Engineer: The target is the Streptomyces protein RacP: MPRASRRRGNAARRHADTVRFVLFEAPPAGLEFHRLARASALSPHQVRSGLAALKDEATSKGWPPLICNRADGYQLGTEPAALEAYARQVVSEKLTQFRRFITGTVSPHAAAHPNDKRIRHIVAQLNSIESTLDLIASARPNPPGGGRTASPSGPRAHVWRLLSSCAGAAIPPTPPTPNGR

The starting minibinder is: LPEPYRPAAAKISNPVERRMLQETYEQAEKNPDDVEAFFPFLLAAFFVADDESAYRVFRAYLQ

Predicted structure:
Amino acid sequence: MPRASRRRGNAARRHADTVRFVLFEAPPAGLEFHRLARASALSPHQVRSGLAALKDEATSKGWPPLICNRADGYQLGTEPAALEAYARQVVSEKLTQFRRFITGTVSPHAAAHPNDKRIRHIVAQLNSIESTLDLIASARPNPPGGGRTASPSGPRAHVWRLLSSCAGAAIPPTPPTPNGR
Amino acid sequence: LPEPYRPAAAKISNPVERRMLQETYEQAEKNPDDVEAFFPFLLAAFFVADDESAYRVFRAYLQ
Repeated sequence: MPRASRRRGNAARRHADTVRFVLFEAPPAGLEFHRLARASALSPHQVRSGLAALKDEATSKGWPPLICNRADGYQLGTEPAALEAYARQVVSEKLTQFRRFITGTVSPHAAAHPNDKRIRHIVAQLNSIESTLDLIASARPNPPGGGRTASPSGPRAHVWRLLSSCAGAAIPPTPPTPNGR
Repeated sequence: LPEPYRPAAAKISNPVERRMLQETYEQAEKNPDDVEAFFPFLLAAFFVADDESAYRVFRAYLQ
């Protein structure tokens, strides 16, 4: 028989609700972990439990995503600028993993099959995406002299579409209606 | 082709991310010899799931 201890506990959900309420009323810049703990009157363990549960709930309910960055701490991603900064942070973290995928998996396989044109094509496209991710992760949103955007099409568009869709799924256009009209 | 691509989908709880994987998979399946149709599915497996899933997708395509 399943026991109550095997389900996500009511305490974790109450901590998630407390954390969410505190972040909703916080300044748009967010709260660092210790300020979040103080504002919510929760222990560090309770805050971590609440943040984990909030991340899961926000995804499943289509709420604004829980955003964390080093400079500002935790916030709900309701502002377009905050979402853009979060997307850039996600790209930066993924870039490290992406480089390991290329060097650890794809390149050795390509070296073992040097005459396979499909593998060479995949390698070329992955390297192009890696360069695009590097530009996105390192770019500033504030062009100094009149703004030139990053390359808008091709493989880069696929990456941006995937990232935007993942972020968009966590941000309803209005207060939550999962099947919006 | 379904079995090599299913591990990427199995790790996804987010319904929109799962739909992105499904849609890119369907385009790759419609054009199985077209690298341009395959590549979005490989990216989706990597970004939505993980690098193990992307490896499986990559290996299955080369078969």

Analyst: All structures and outcomes here are computed predictions rather than measurements.

Engineer: What does Leu42 to Pro do, in the binder's third helix?

Analyst: The variant is predicted to bind more weakly than the start. Leu42 rests against target Phe101, whereas the proline version cannot be placed reliably. Proline lacks a backbone NH, so it probably disturbs the helix as well as removing hydrophobic surface.

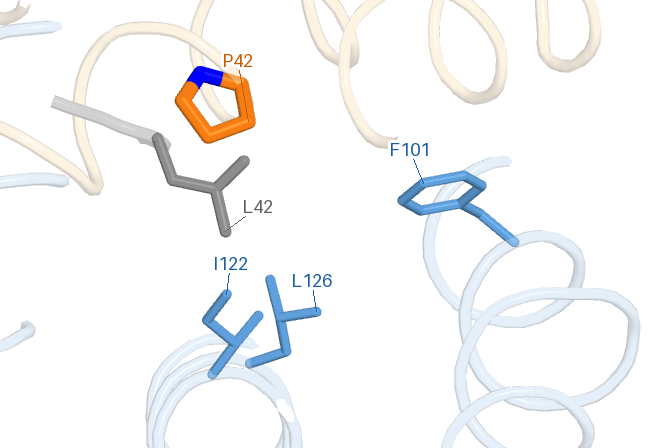
Leu42 to Pro, with the old side chain in gray, the new one in orange, and target Phe101, Ile122 and Leu126 in blue. The close-ups each come from a single predicted structure, whose polar contacts are dashed; the description keeps to bonds found in a majority of the models.

Engineer: And Leu43 to Trp, next door?

Analyst: That comes out behind the start in the prediction. Leu43 contacts target Phe98, and with tryptophan the binding arrangement is uncertain. The double ring may be too bulky here.

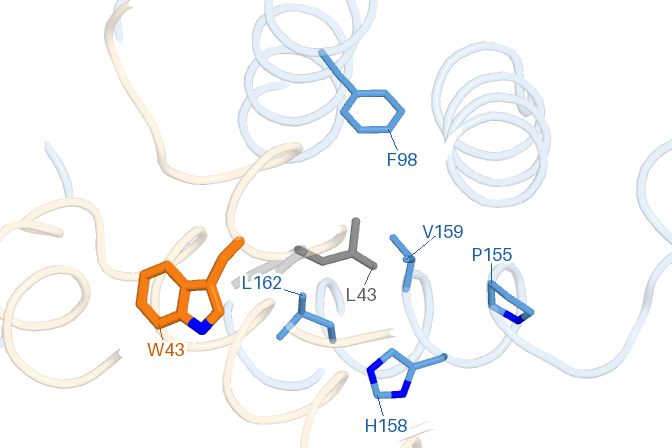
Leu43 to Trp, with target Phe98, His158, Val159 and Leu162.

Engineer: What about Leu62 to Phe, in the fourth helix?

Analyst: It is predicted to bind far more tightly and becomes the best design so far. Leucine touches target His109 and Ile119 and makes a backbone hydrogen bond to Arg118. Phenylalanine loses that bond but packs against all three, plus target Ile122. Nearby, binder Val35 and Phe39 replace Phe58 and Tyr61 against that isoleucine, and Tyr61 also loses its backbone bond to the arginine. The broader nonpolar packing seems to outweigh the lost bonds.

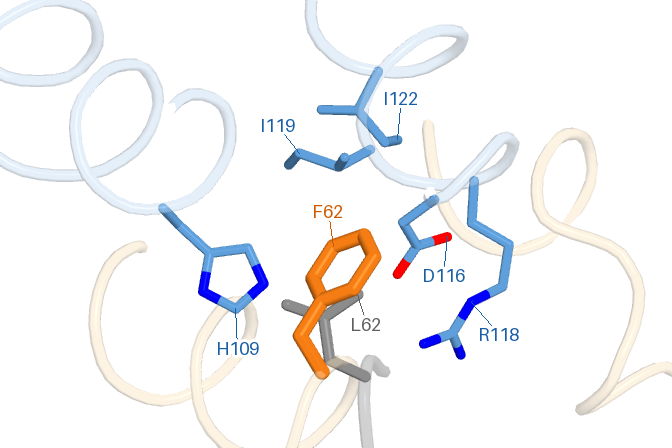
Leu62 to Phe, with target His109, Arg118, Ile119 and Ile122.

Engineer: Keeping Phe62, the next step pairs Glu17 to Thr in the second helix with Ala54 to Leu in the fourth.

Analyst: Together they are expected to reduce affinity sharply. Glu17 hydrogen-bonds to target Ser165, and Ala54 lies against target Phe101. The variant has no dependable modelled position. Threonine may be too short, or leucine too large, but their effects cannot be separated.

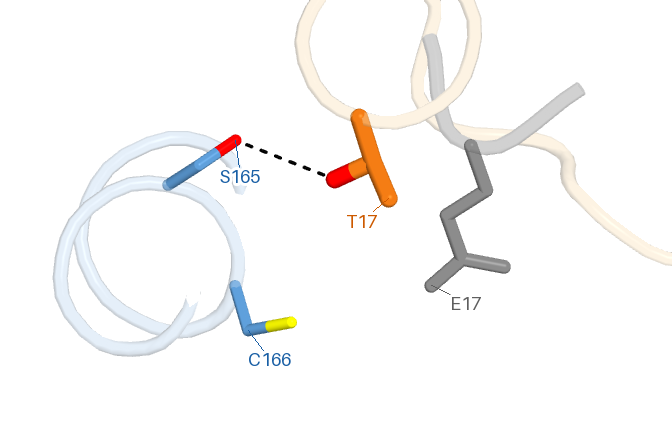
Glu17 to Thr, with target Ser165 and Cys166.

Engineer: How about Phe39 to Leu in the third helix, with Asp51 to Arg in the fourth?

Analyst: The pair comes out ahead in the prediction, and both edits carry forward. Phe39 touches target Ile122, Gln125, Leu126 and Ile129; leucine keeps Gln125 and adds Pro155. Asp51 has no consistent partner, while arginine reaches target Arg100 and Phe101. Its long side chain may pack well enough to offset the neighbouring positive charge, though neither edit can take sole credit.

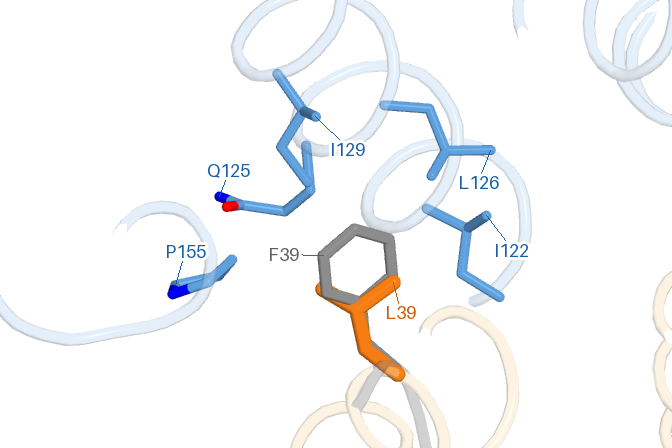
Phe39 to Leu, with target Ile122, Gln125, Leu126, Ile129 and Pro155.

Engineer: Next are Phe46 to Ser, in the third helix, and Phe62 to His.

Analyst: This variant is predicted to bind much more weakly than the best design so far. Phe46 meets target Gln97, Phe98 and Phe101, while Phe62 covers the patch around target Ile119. With both replaced, no convincing complex emerges, plausibly because smaller, more polar side chains cover these surfaces poorly.

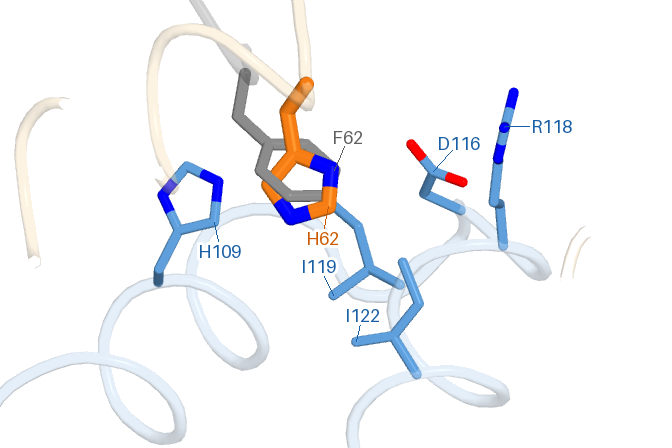
Phe62 to His, with target His109, Arg118, Ile119 and Ile122.

Engineer: What happens with Val35 to Asp and Phe38 to Ala, both in the third helix?

Analyst: They are predicted to destabilize the complex greatly. Both original residues touch target Ile122, and Val35 also meets target Arg118 and His121. The new contacts are uncertain. Burying a charge, removing a ring, or both could be responsible.

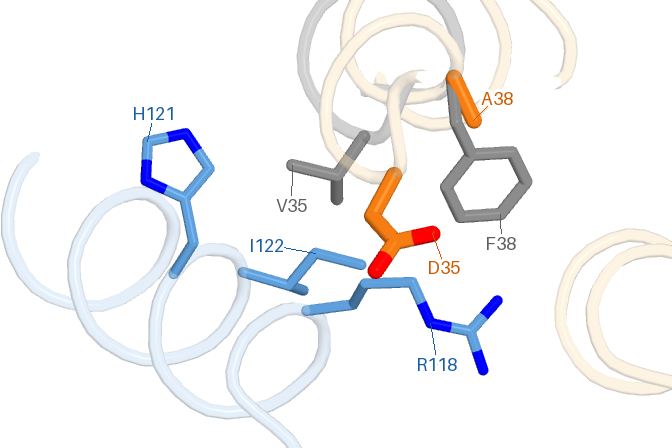
Val35 to Asp and Phe38 to Ala, overlaid on the earlier design's pose, with target Arg118, His121 and Ile122.

Engineer: And Leu43 to Ile together with Arg51 to Asp?

Analyst: That is expected to reduce affinity, so Leu43 and Arg51 stay. Leu43 now contacts target Phe98, Ile129, His158 and Val159, of which isoleucine keeps only Ile129. Aspartate gives up the packing against target Arg100 and Phe101, and hydrogen bonds to target Lys94, His158 and Ser165 disappear elsewhere. Any relief of charge repulsion apparently fails to compensate.

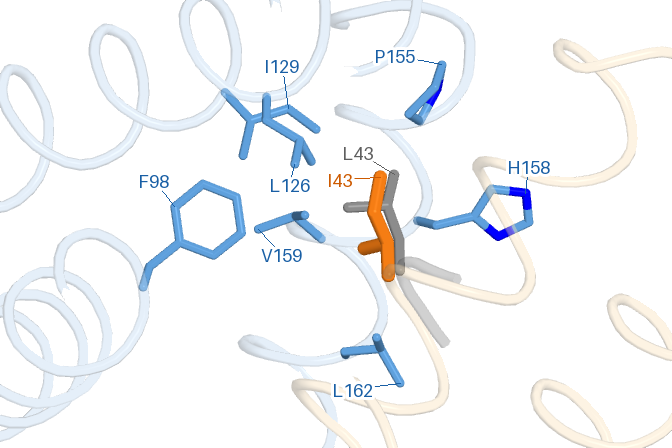
Leu43 to Ile, with target Phe98, Ile129, His158 and Val159.

Engineer: What does Leu43 to Val do alone?

Analyst: It comes out behind in the prediction. Valine only grazes target Leu126, Ile129, Val159 and Leu162, and binder Pro40 loses its backbone hydrogen bond to target His158. Alongside tryptophan and isoleucine, this suggests a site suited to leucine's particular length and branching.

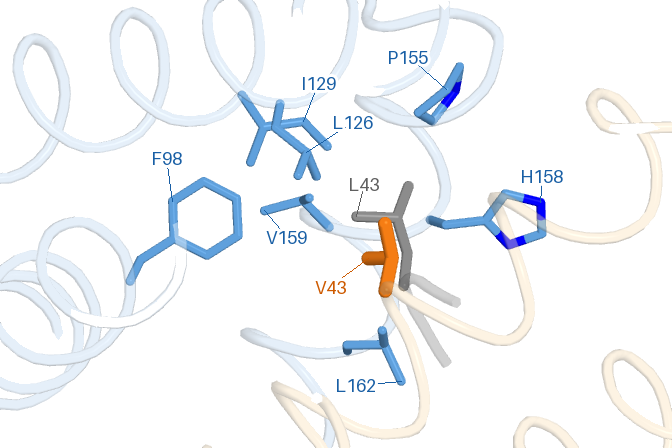
Leu43 to Val, with target Phe98, Leu126, Ile129, Val159 and Leu162.

Engineer: In the fourth helix, how does Phe58 to Trp fare?

Analyst: It is predicted to bind far more weakly. Phe58 sits among target Thr105, Val106, His109 and Ile119. The tryptophan variant has no trustworthy placement, perhaps because the larger ring crowds that site.

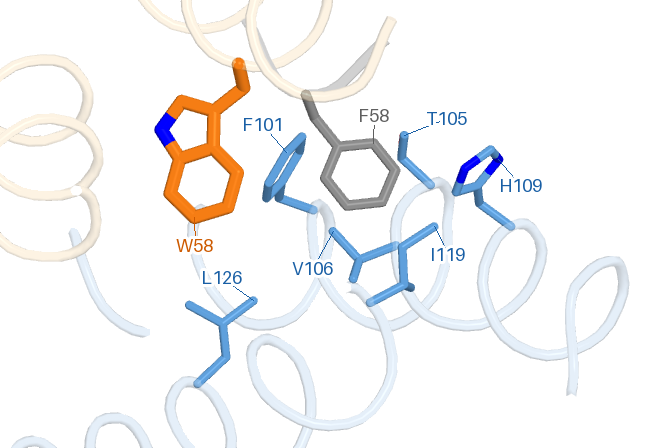
Phe58 to Trp, with target Thr105, Val106, His109 and Ile119.

Engineer: And Phe58 to Met?

Analyst: That too falls far behind in the prediction. Methionine keeps target Thr105, Val106 and His109 but misses Ile119, and binder Glu17 loses its hydrogen bond to target Ser165. A flexible chain probably fills this space less well than a flat phenyl ring.

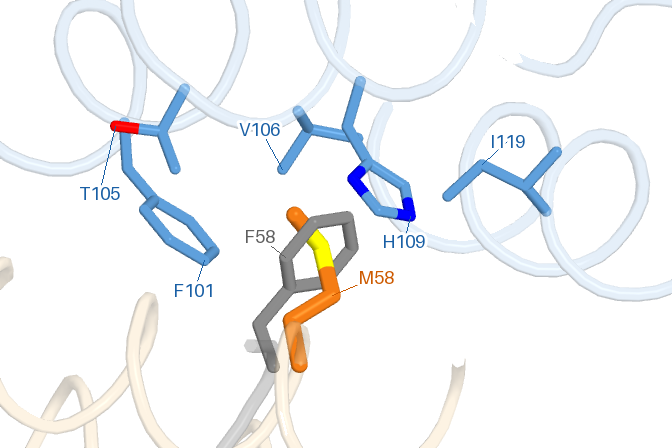
Phe58 to Met, with target Thr105, Val106, His109 and Ile119.

Engineer: What about Val48 to Ser, in the third helix?

Analyst: It is expected to reduce affinity greatly. Val48 only brushes target Leu162, and the serine variant's placement is unclear, so the contacts do not explain such a large effect. Valine might support the binder's own fold.

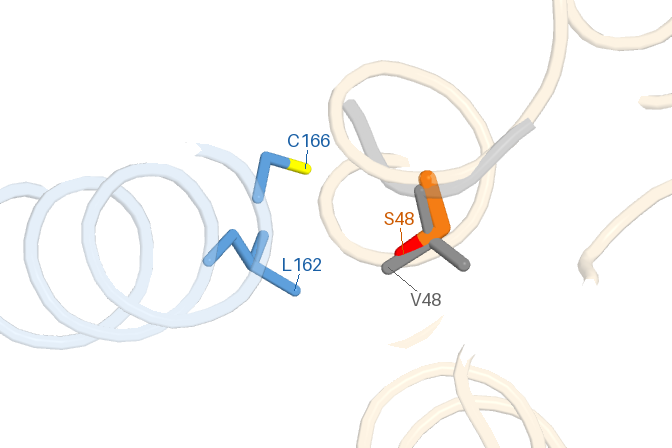
Val48 to Ser, overlaid on the earlier design's pose, with target Leu162 and Cys166.

Engineer: Back in the second helix, what does Glu17 to Gln do?

Analyst: It is expected to enhance affinity and joins the best design so far. Glutamine keeps glutamate's packing and hydrogen bond with target Ser165, and adds a bond to that residue's backbone. Unlike a carboxylate, its amide can donate hydrogen bonds, which may explain the gain. Elsewhere, binder Leu39 gains contact with target Ile122, while binder Glu36 loses a hydrogen bond to target His121.

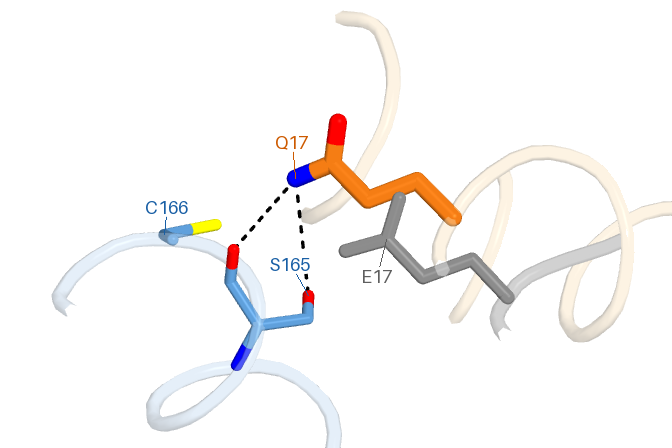
Glu17 to Gln, with target Ser165 and Cys166.

Engineer: From there, Gln17 to Trp?

Analyst: The edit is predicted to destabilize the complex substantially, so Gln17 stays. Tryptophan still packs against target Ser165 and bonds to its backbone, and also reaches target Thr59 and Cys166. However, glutamine's other bond to the serine goes, and binder Met20 loses target Arg161. Polar fit seems to matter more here than added bulk.

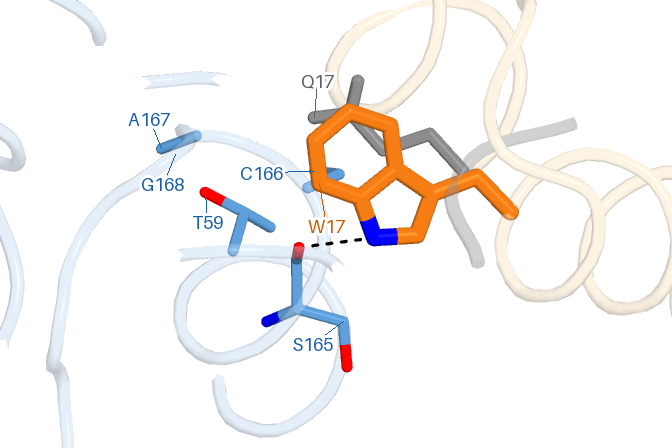
Gln17 to Trp, with target Thr59, Ser165 and Cys166.

Engineer: And Val16 to Leu in the second helix, with Tyr61 to Asp in the fourth?

Analyst: The prediction puts the pair far behind. Val16 has no consistent contact, and leucine merely skims target Ser165. Aspartate trades tyrosine's packing against target Arg118 for a salt bridge, while binder Phe58 loses target Ile119. The ion pair may not repay the lost packing, but neither edit is isolated.

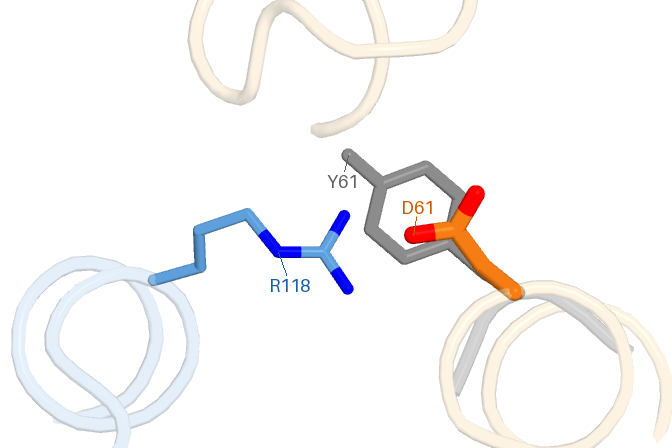
Tyr61 to Asp, with target Arg118.

Engineer: Which design is best overall?

Analyst: The one carrying Glu17 to Gln, Phe39 to Leu, Asp51 to Arg and Leu62 to Phe. It is predicted to bind far more tightly than the start, with a confidently modelled interface.

Its sequence is: LPEPYRPAAAKISNPVQRRMLQETYEQAEKNPDDVEAFLPFLLAAFFVADRESAYRVFRAYFQ

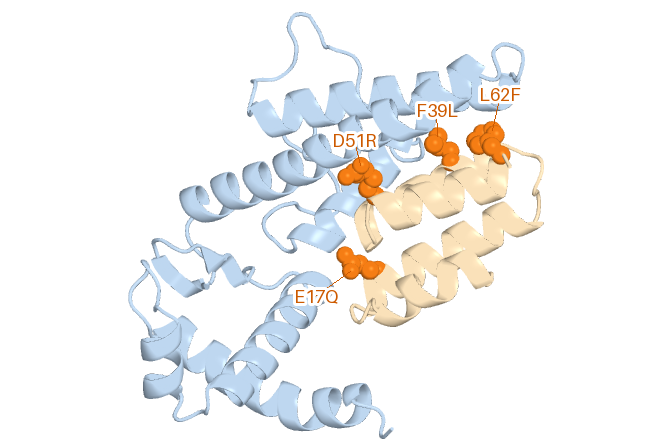
The final complex, with the target in pale blue, the binder in pale orange, and side chains that differ from the start as orange spheres.

Engineer: What does this target want from a binder?

Analyst: The predictions favor a closely fitted hydrophobic face on the binder's third and fourth helices. Binder Leu42, Leu43, Phe46 and Phe47 cover the region around target Phe98 and Phe101, while binder Val35 and Phe38 meet target Ile122. Phenylalanine suits binder positions 58 and 62, against target His109 and Ile119, and glutamine at position 17 suits target Ser165. Binder Leu39 and Arg51 are favored as a pair.

They disfavor proline at binder position 42, serine at 48, tryptophan at 17, 43 or 58, and looser fits such as valine at 43 or methionine at 58. Paired edits also caution, less specifically, against making the hydrophobic face polar or trading Tyr61's packing for a salt bridge.